A phenylalanine, set in a helix with tyrosines and leucines for company, gives this binding site its greasy character. The target was the pentacotripeptide-repeat region of a PRORP domain-containing protein from Malus baccata, and the binder was a nanobody. All structures and binding changes here were computed, and none was checked by experiment.

Target sequence: MLRKDFRPECSTTDVLIQGLCDASRALEALNIMRGATIDFGFRSTEKSYENLIRGLCEDEKLEEVLKLQAKMVGKRFKPNSEVYNAFISGYMKQGNKEVAERLKIEMLDA

Starting nanobody: QVQLVESGGGLVQAGGSLRLSCAASGRTFSTYSMGWFRQAQGKEREFVATILALTGLTYYTNSVKGRFTISRDDATNTVYLQMNSLKPEDTAIYYCAAAERLLLFNVVSEDYYDYWGQGTQVTVSS

The predicted pose of the binder on its target:
Amino acid sequence: MLRKDFRPECSTTDVLIQGLCDASRALEALNIMRGATIDFGFRSTEKSYENLIRGLCEDEKLEEVLKLQAKMVGKRFKPNSEVYNAFISGYMKQGNKEVAERLKIEMLDA
Amino acid sequence: QVQLVESGGGLVQAGGSLRLSCAASGRTFSTYSMGWFRQAQGKEREFVATILALTGLTYYTNSVKGRFTISRDDATNTVYLQMNSLKPEDTAIYYCAAAERLLLFNVVSEDYYDYWGQGTQVTVSS
Repeated sequence: MLRKDFRPECSTTDVLIQGLCDASRALEALNIMRGATIDFGFRSTEKSYENLIRGLCEDEKLEEVLKLQAKMVGKRFKPNSEVYNAFISGYMKQGNKEVAERLKIEMLDA
Repeated sequence: QVQLVESGGGLVQAGGSLRLSCAASGRTFSTYSMGWFRQAQGKEREFVATILALTGLTYYTNSVKGRFTISRDDATNTVYLQMNSLKPEDTAIYYCAAAERLLLFNVVSEDYYDYWGQGTQVTVSS
């Protein structure tokens, strides 16, 4: 039977996003999250944003990470050490030691 | 240690334009996220716009989208707010604010901004 009106639940989408990010397929996860938001009105959880930030940094997609950060700017999201370490790693891979060092200090002062 | 000085406020008729300036001193401007807040008489101070450090990405409160533009000039350590199509509801004291935090996720909360200017008055007559 064809399911024409399927709507993914938040927890189901979060698990899929986490799995793709863990498999170094973070850009696919981002596209799925965008599609779920547009097609079904799904609102992403804090955990999905954390996984996307980590996965995109690991996949060296830092500009996508920064765009995603801007989308979270109006949300009550509090970055943890995992998120900070993802940004630190991303800037180190870019060769921007100064920003990475400031992020390390910022994480410890929190 | 960082001082912020706003200018460019004044009286303008509805439909008019103003450009606010905020000169920053004392520190490397380019590593701070910069924002504008406003406070109408008798009301709480509210978020208007921010421009993020590092990327230059911008965020606006809904009531000003399409009318206001935040920008920065790192050569002069200045942030601007271009305000077009002004309405009487835009009448307020406008404050420039700066955040040291590089990962600024809650730009609407005053608590995340470390440095504040003294404010400049904008009055829009009908």

Numbering runs sequentially along each chain, without an antibody scheme. Substitutions always refer to the binder.

At the start, the binder's CDR3 laid Leu103 against the target's Tyr84, Phe87 and Leu103 (both chains have a leucine at that number), while the loop's backbone hydrogen-bonded to target Arg102 and Glu106. CDR2 covered a neighbouring patch that included target Leu66, Val73 and Val99.

Round 1 tried p.Leu104Met, and engagement with the target likely remained steady. Both side chains only grazed target Gln69, so this CDR3 exchange of one hydrophobic residue for another probably had little to act on. Leucine stayed.

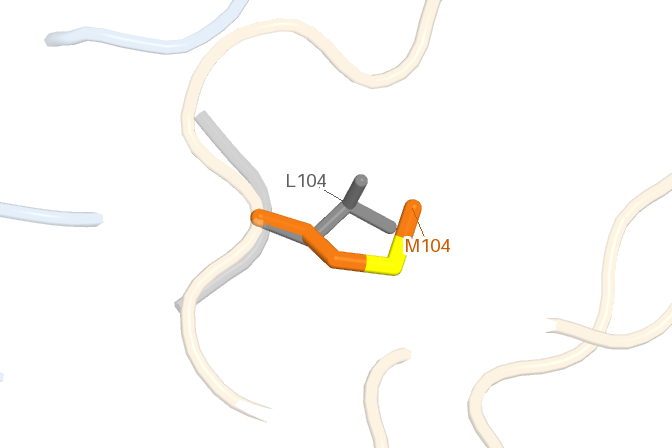
p.Leu104Met, with no target residue near enough to draw; in the close-ups, old side chains are gray, new ones orange and target residues blue. In every panel, a dashed line is a polar contact in that particular model; the text goes by what most predictions agree on, which may be fewer bonds.

In round 2, p.Thr31Ile+p.Leu54Ile+p.Leu103Phe was a predicted setback for binding. Binder Thr31 had hydrogen-bonded to target Arg102, binder Leu54 had rested on target Val99, and binder Leu103 had occupied the aromatic patch. The variant could not be placed reliably, so its contacts were unknown. Crowding by phenylalanine was plausible but unproven, and the set was dropped.

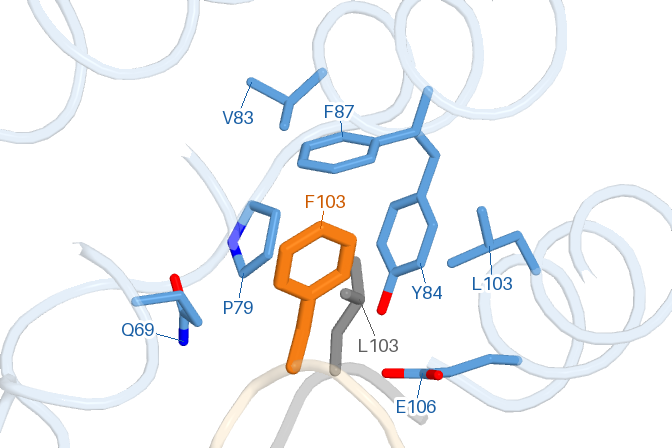
p.Leu103Phe beside target Tyr84, Phe87 and Leu103.

With p.Thr31Met+p.Tyr59Phe+p.Val108Asp in round 3, binding was expected to increase. In CDR1, Met31 traded threonine's hydrogen bond for packing against target Val99 and Arg102. In CDR2, Phe59 kept target Val73 and added Ala70. In CDR3, where valine had made no lasting contact, Asp108 formed a salt bridge with target Arg76. Pairing opposite charges was an attractive explanation, though the substitutions were not separated. All three were carried forward.

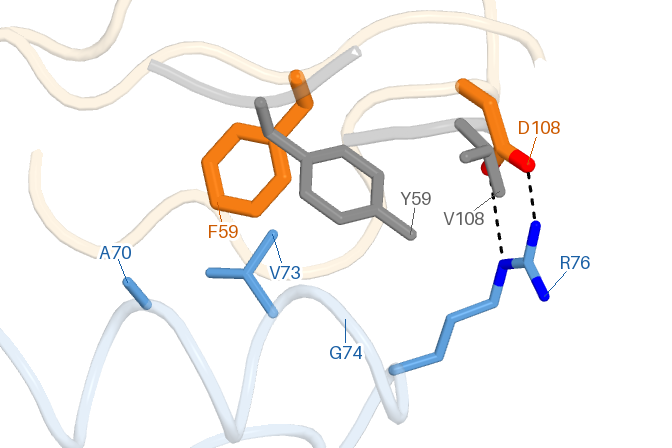
p.Tyr59Phe+p.Val108Asp with target Ala70, Val73, Gly74 and Arg76.

Round 4's p.Arg27Lys was predicted to be neutral. Neither basic side chain at this CDR1 position held on to the target. A backbone hydrogen bond from binder Glu100 to target Arg102 showed up elsewhere without apparent benefit, and arginine was retained.

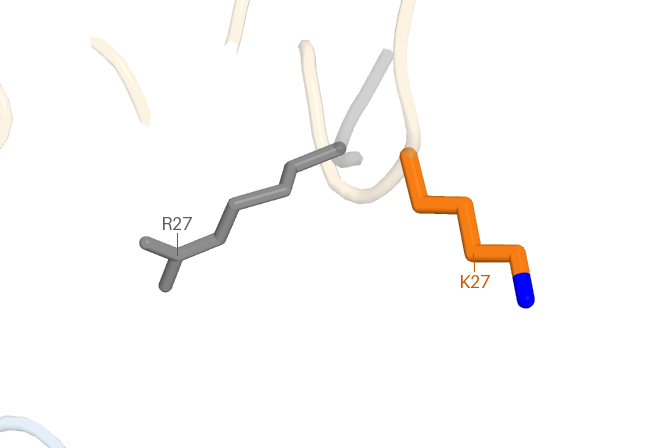
p.Arg27Lys, with the old binder overlaid on the new pose and no target residue close enough to show.

For p.Thr55Ser in round 5, predicted affinity was higher than that of the best design so far. Both residues packed against target Leu66, so the contacts did not explain the gain. Losing a methyl group may have let CDR2 settle more comfortably. Ser55 was kept.

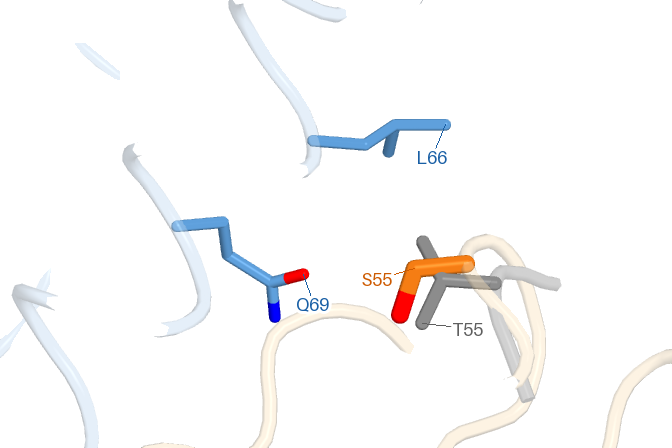
p.Thr55Ser near target Leu66 and Gln69.

Round 6 brought p.Leu57Ala+p.Phe105Pro, and engagement likely intensified. Binder Leu57 had been only brushing target Leu66, Lys67 and Ala70, so trimming it gave up little. Binder Phe105 had lain on the target loop at Phe77, Lys78 and Pro79, whereas Pro105 sat against Arg76 and Lys78.

The rest of the interface adjusted too. Binder Met31 gained a backbone hydrogen bond to target Arg102, binder Leu54 reached target Leu66, and binder Phe59 moved from target Ala70 to Gly74. Binder Arg101 lost a hydrogen bond to target Tyr84, and binder Leu103 left target Pro79. Proline restricts the backbone and may have held CDR3 in a useful shape, although Ala57 could have contributed. Both were adopted.

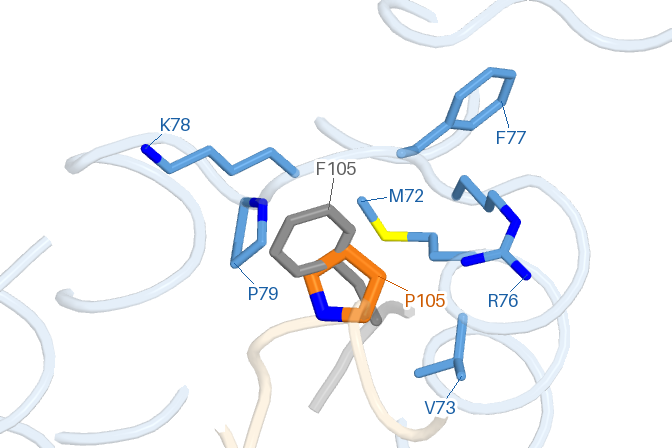
p.Phe105Pro against target Arg76, Phe77, Lys78 and Pro79.

In round 7, p.Leu54Met+p.Leu104Phe was a setback for modelled binding. Met54 kept target Leu66 and Tyr91 but let go of Val99. Binder Leu104, peripheral in round 1, by now packed against target Lys78, Pro79 and Glu106 and made a backbone hydrogen bond to that glutamate, while Phe104 merely skimmed Pro79. Binder Leu103 also lost its backbone bond to target Gln69. Either substitution could have been costly, and both leucines stayed.

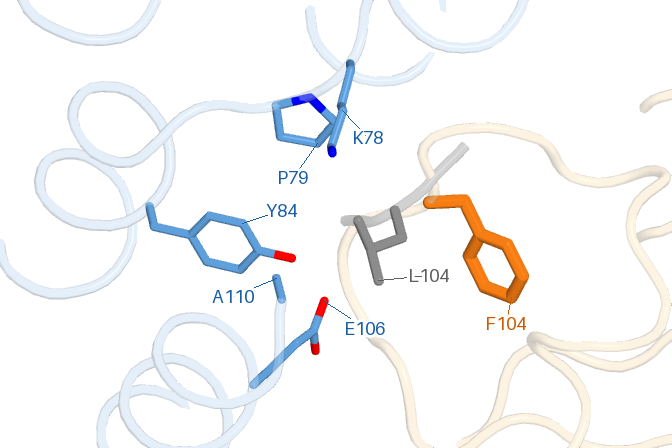
p.Leu104Phe with target Lys78, Pro79 and Glu106.

With p.Arg27Gly in round 8, binding was expected to stay level. Neither residue made a lasting contact, although the neighbouring binder Thr28 picked up a hydrogen bond to target Glu98. As in round 4, this side chain seemed to matter little, and the substitution was not kept.

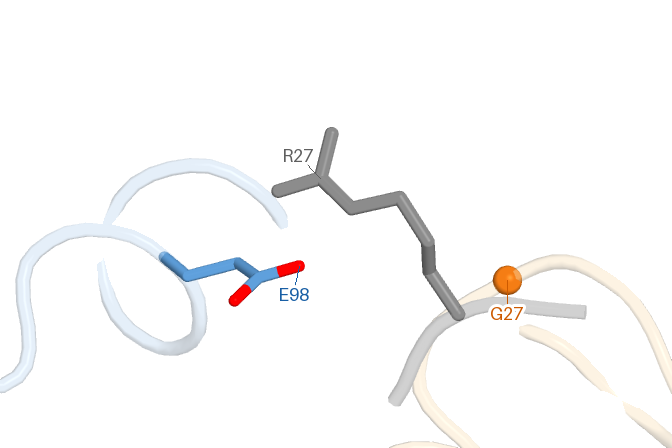
p.Arg27Gly and target Glu98.

Round 9's p.Leu52Tyr was predicted to be detrimental. Leucine at this CDR2 position had lightly touched target Gln69 and Val73. Tyrosine packed properly against Val73, but binder Val107 lost its own contact there. The ring may simply have displaced a better-suited neighbour, and it was discarded.

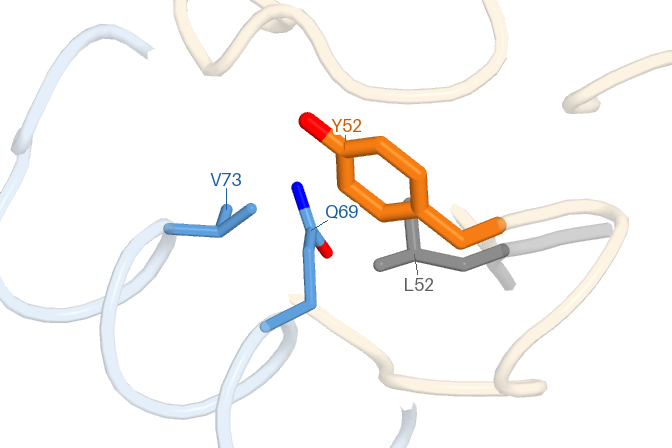
p.Leu52Tyr beside target Gln69 and Val73.

For p.Ser55Thr+p.Pro105Tyr in round 10, computed affinity was lower. Thr55 still touched target Leu66, while Tyr105 left target Arg76 and lay on Lys78 and Pro79, much as phenylalanine had. New hydrogen bonds joined binder Arg101 to target Tyr84 and binder Asn106 to target Arg76, but binder Leu103 lost its bond to target Gln69 and binder Phe59 left target Gly74. Both substitutions ran against earlier gains, so the cost could not be pinned on one. Neither was retained.

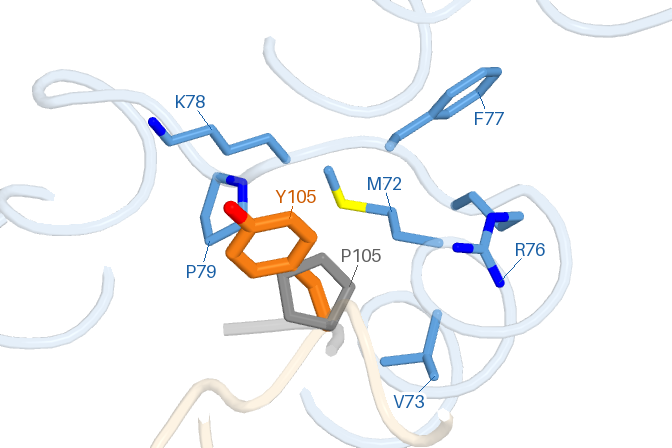
p.Pro105Tyr along the target loop from Arg76 to Pro79.

Round 11 tested p.Phe59Tyr, and engagement likely held steady. The ring stayed on target Val73, giving up Gly74 and adding a hydrogen bond to the backbone of Ala70. The hydroxyl thus looked optional, which hinted that round 3 owed more to its other substitutions. Phe59 remained.

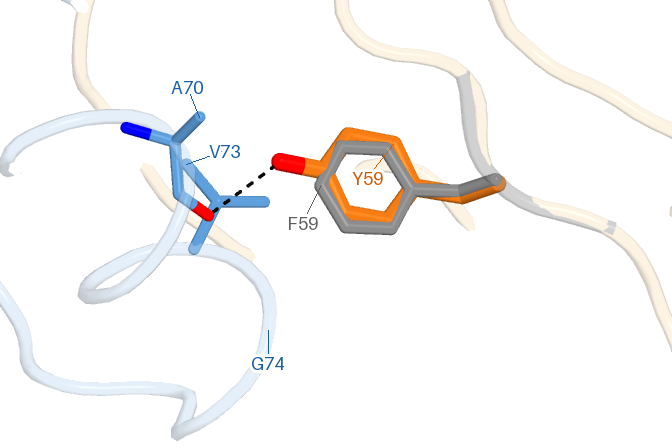
p.Phe59Tyr with target Ala70, Val73 and Gly74.

In round 12, p.Pro105Leu was a predicted step backward for binding. Leucine packed against target Gln69 and Val73 instead of Arg76 and Lys78. Binder Leu104 lost target Lys78, binder Phe59 lost target Gly74, and binder Glu100 stopped packing on target Arg102. This single substitution supported the idea that proline organized the loop in a way an ordinary hydrophobic residue could not. Pro105 stayed.

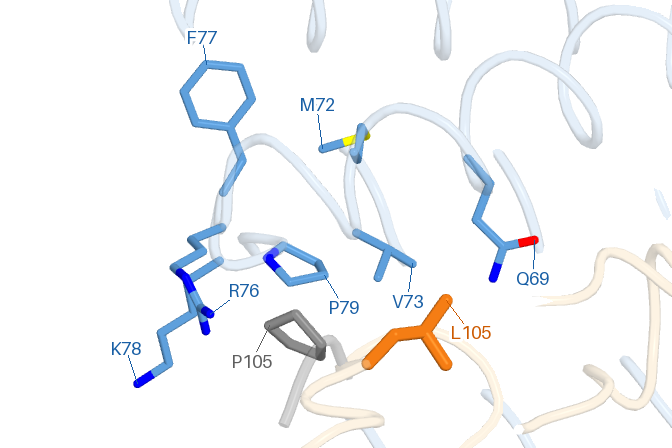
p.Pro105Leu among target Gln69, Val73, Arg76 and Lys78.

With p.Ala57Ser+p.Leu102Phe+p.Leu104Val in round 13, binding was expected to decrease. Ser57 grazed target Ala70 just as alanine had, and Phe102 preserved leucine's packing on target Arg102 and Leu103 and its backbone bond to Glu106. Val104, however, lost target Lys78, Pro79 and Glu106 and only brushed Val73. The shorter side chain was the likeliest culprit, though it was not tested alone. The set was dropped.

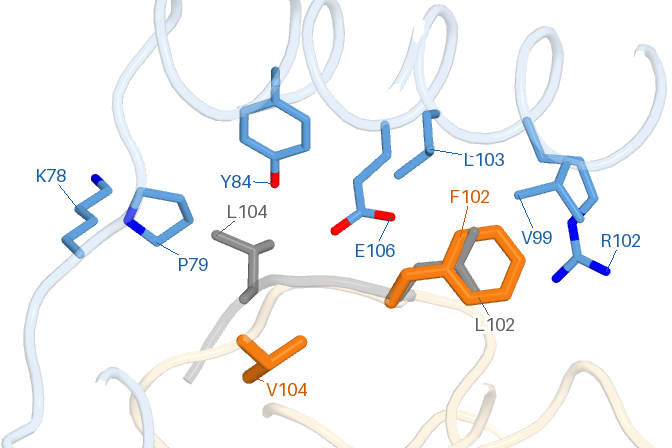
p.Leu102Phe+p.Leu104Val with target Lys78, Pro79, Arg102, Leu103 and Glu106.

Round 14's p.Arg27Asn+p.Arg101Trp was predicted to be strongly detrimental. Position 27 again made no lasting contact. Binder Arg101 had lain against target Glu106, and Trp101 touched both Glu106 and Asp109, but the binder shifted. Its Glu100 and Leu102 stopped packing on target Arg102, and its Leu103 lost the bond to target Gln69. Given the earlier tolerance at 27, the likely problem was a bulky, neutral ring replacing a positive charge beside acidic residues. Both arginines were retained.

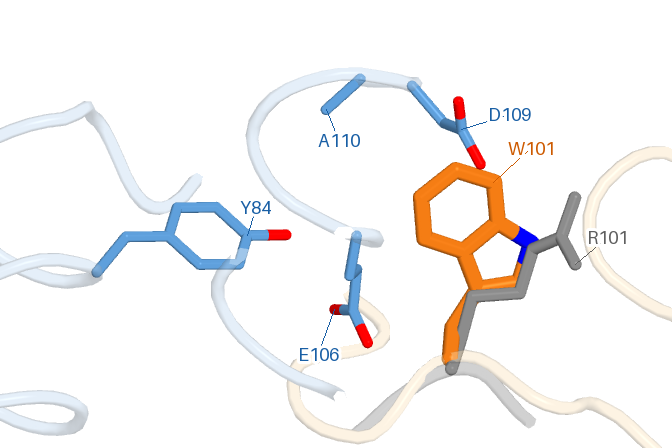
p.Arg101Trp near target Glu106 and Asp109.

For p.Leu52Arg+p.Glu100Phe in round 15, predicted affinity was far lower. Arg52 touched target Gln69 and Val73 as faintly as leucine had, and Phe100 kept both the packing and the backbone bond to target Arg102. Binder Phe59 and Leu104 lost target Gly74 and Lys78, respectively, which hardly accounted for so large a drop. Removing an acid beside a target arginine, or putting a charge near a valine, may have been responsible. Neither substitution was kept.

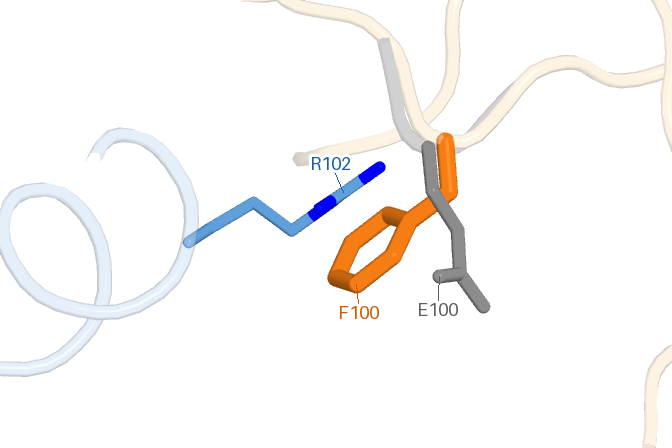
p.Glu100Phe beside target Arg102.

Round 16 tried p.Leu54Ser+p.Phe59Ser+p.Leu103Phe, and engagement likely faded sharply. No dependable model of the complex emerged. The serines removed hydrophobic side chains that had covered target Leu66, Tyr91, Val99 and Val73, and phenylalanine again replaced the leucine on the aromatic patch. Any of these could have unseated the binder, and all were discarded.

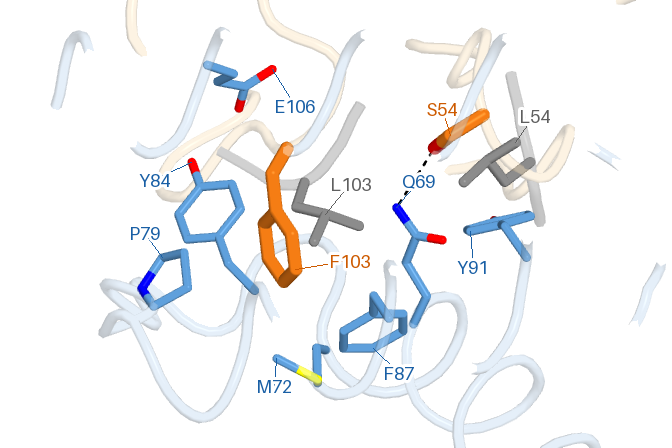
p.Leu103Phe+p.Leu54Ser with target Tyr84, Phe87 and Tyr91.

In round 17, p.Thr28Lys+p.Met31Gly+p.Arg101Lys was a neutral change for modelled binding. Lys28 lost threonine's contact with target Glu98. Gly31 gave up methionine's packing on target Glu98, Val99 and Arg102 but kept the backbone bond to that arginine. Lys101 stayed on target Glu106, and binder Leu54 reached target Phe87. Unless the effects cancelled, the CDR1 side chains were dispensable and either basic residue served at 101. The best design so far was unchanged.

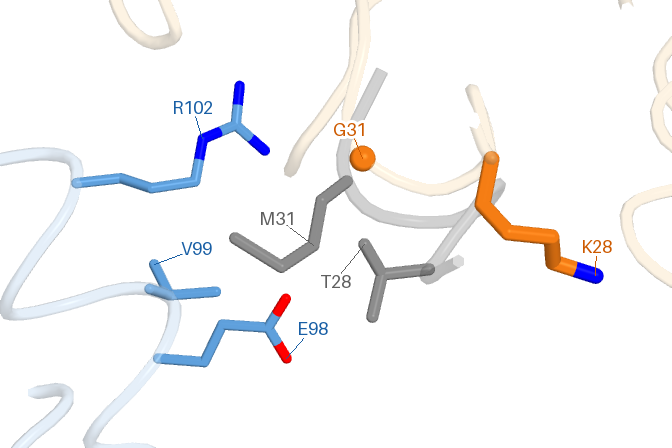
p.Met31Gly+p.Thr28Lys with target Glu98, Val99 and Arg102.

With p.Leu103Ile in round 18, binding was expected to fall. Isoleucine kept leucine's packing on target Gln69, Tyr84, Phe87 and Leu103 and even added Pro79. Its backbone still bonded to target Glu106, but no longer to Gln69, and binder Phe59, Glu100 and Leu104 each lost some packing. Branching next to the backbone may have disturbed the loop's seating, so that touching more of the target did not help. Leucine stayed.

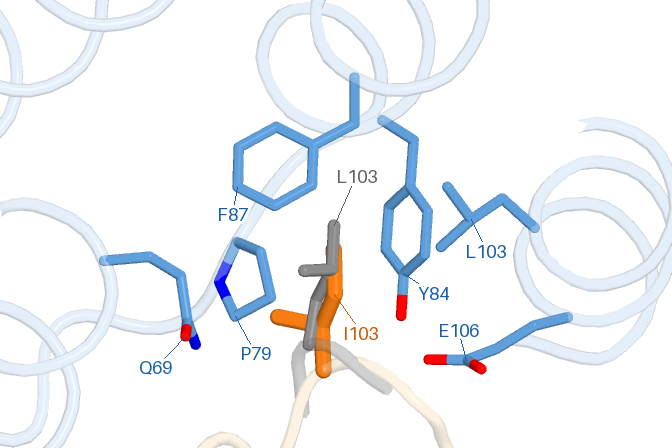
p.Leu103Ile among target Gln69, Pro79, Tyr84, Phe87, Leu103 and Glu106.

Round 19's p.Leu52Trp+p.Leu102Asn+p.Leu103Val was predicted to be severely detrimental. The complex was too uncertain for new contacts to be read. Tryptophan added bulk where tyrosine had fared poorly, asparagine replaced a leucine that had packed on target Arg102 and Leu103, and valine put a shorter, branched side chain on the aromatic patch. Their shares were unknown, and none was adopted.

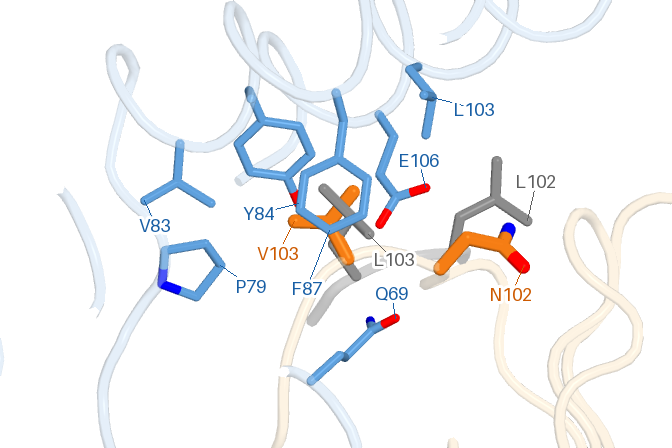
p.Leu103Val+p.Leu102Asn near target Tyr84, Phe87, Leu103 and Glu106.

The best design overall was the one from round 6, carrying p.Thr31Met+p.Thr55Ser+p.Leu57Ala+p.Tyr59Phe+p.Phe105Pro+p.Val108Asp. It was predicted to bind far better than the starting nanobody, with a confidently modelled interface.

Final nanobody: QVQLVESGGGLVQAGGSLRLSCAASGRTFSMYSMGWFRQAQGKEREFVATILALSGATFYTNSVKGRFTISRDDATNTVYLQMNSLKPEDTAIYYCAAAERLLLPNVDSEDYYDYWGQGTQVTVSS

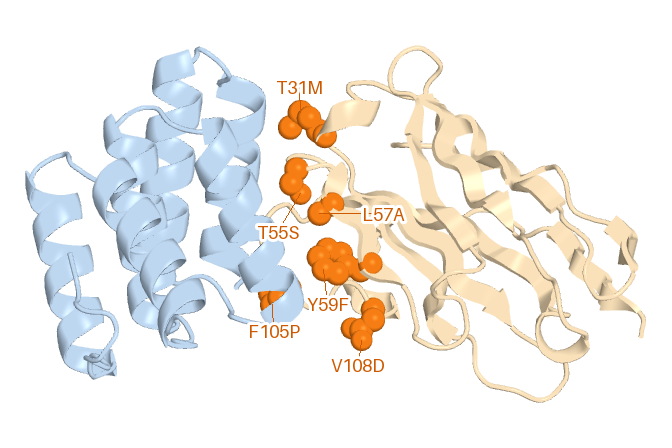
The whole final complex, with the target pale blue, the binder pale orange and side chains that differ from the start as orange spheres.

The predictions favored a binder built around the CDR3 leucines at 102 to 104, with their backbone bonded to target Glu106 and Gln69. Binder Leu103, on target Tyr84, Phe87 and Leu103, looked especially particular, since even isoleucine fell short. Around that core they favored proline at binder 105, a basic residue at 101 beside target Glu106, and acidic residues at 100 and 108 facing target Arg102 and Arg76, although the evidence for the charges came from combined substitutions.

In CDR2, the models favored leucine at 54 over target Leu66, Tyr91 and Val99, serine at 55, a small residue at 57, and either phenylalanine or tyrosine at 59 over target Val73. The CDR1 positions tested looked more forgiving. The predictions argued against bulky residues at binder 52 and 101, replacing the leucines at 103 and 104 once the loop was seated, and adding local contacts at the expense of CDR3's backbone hydrogen bonds.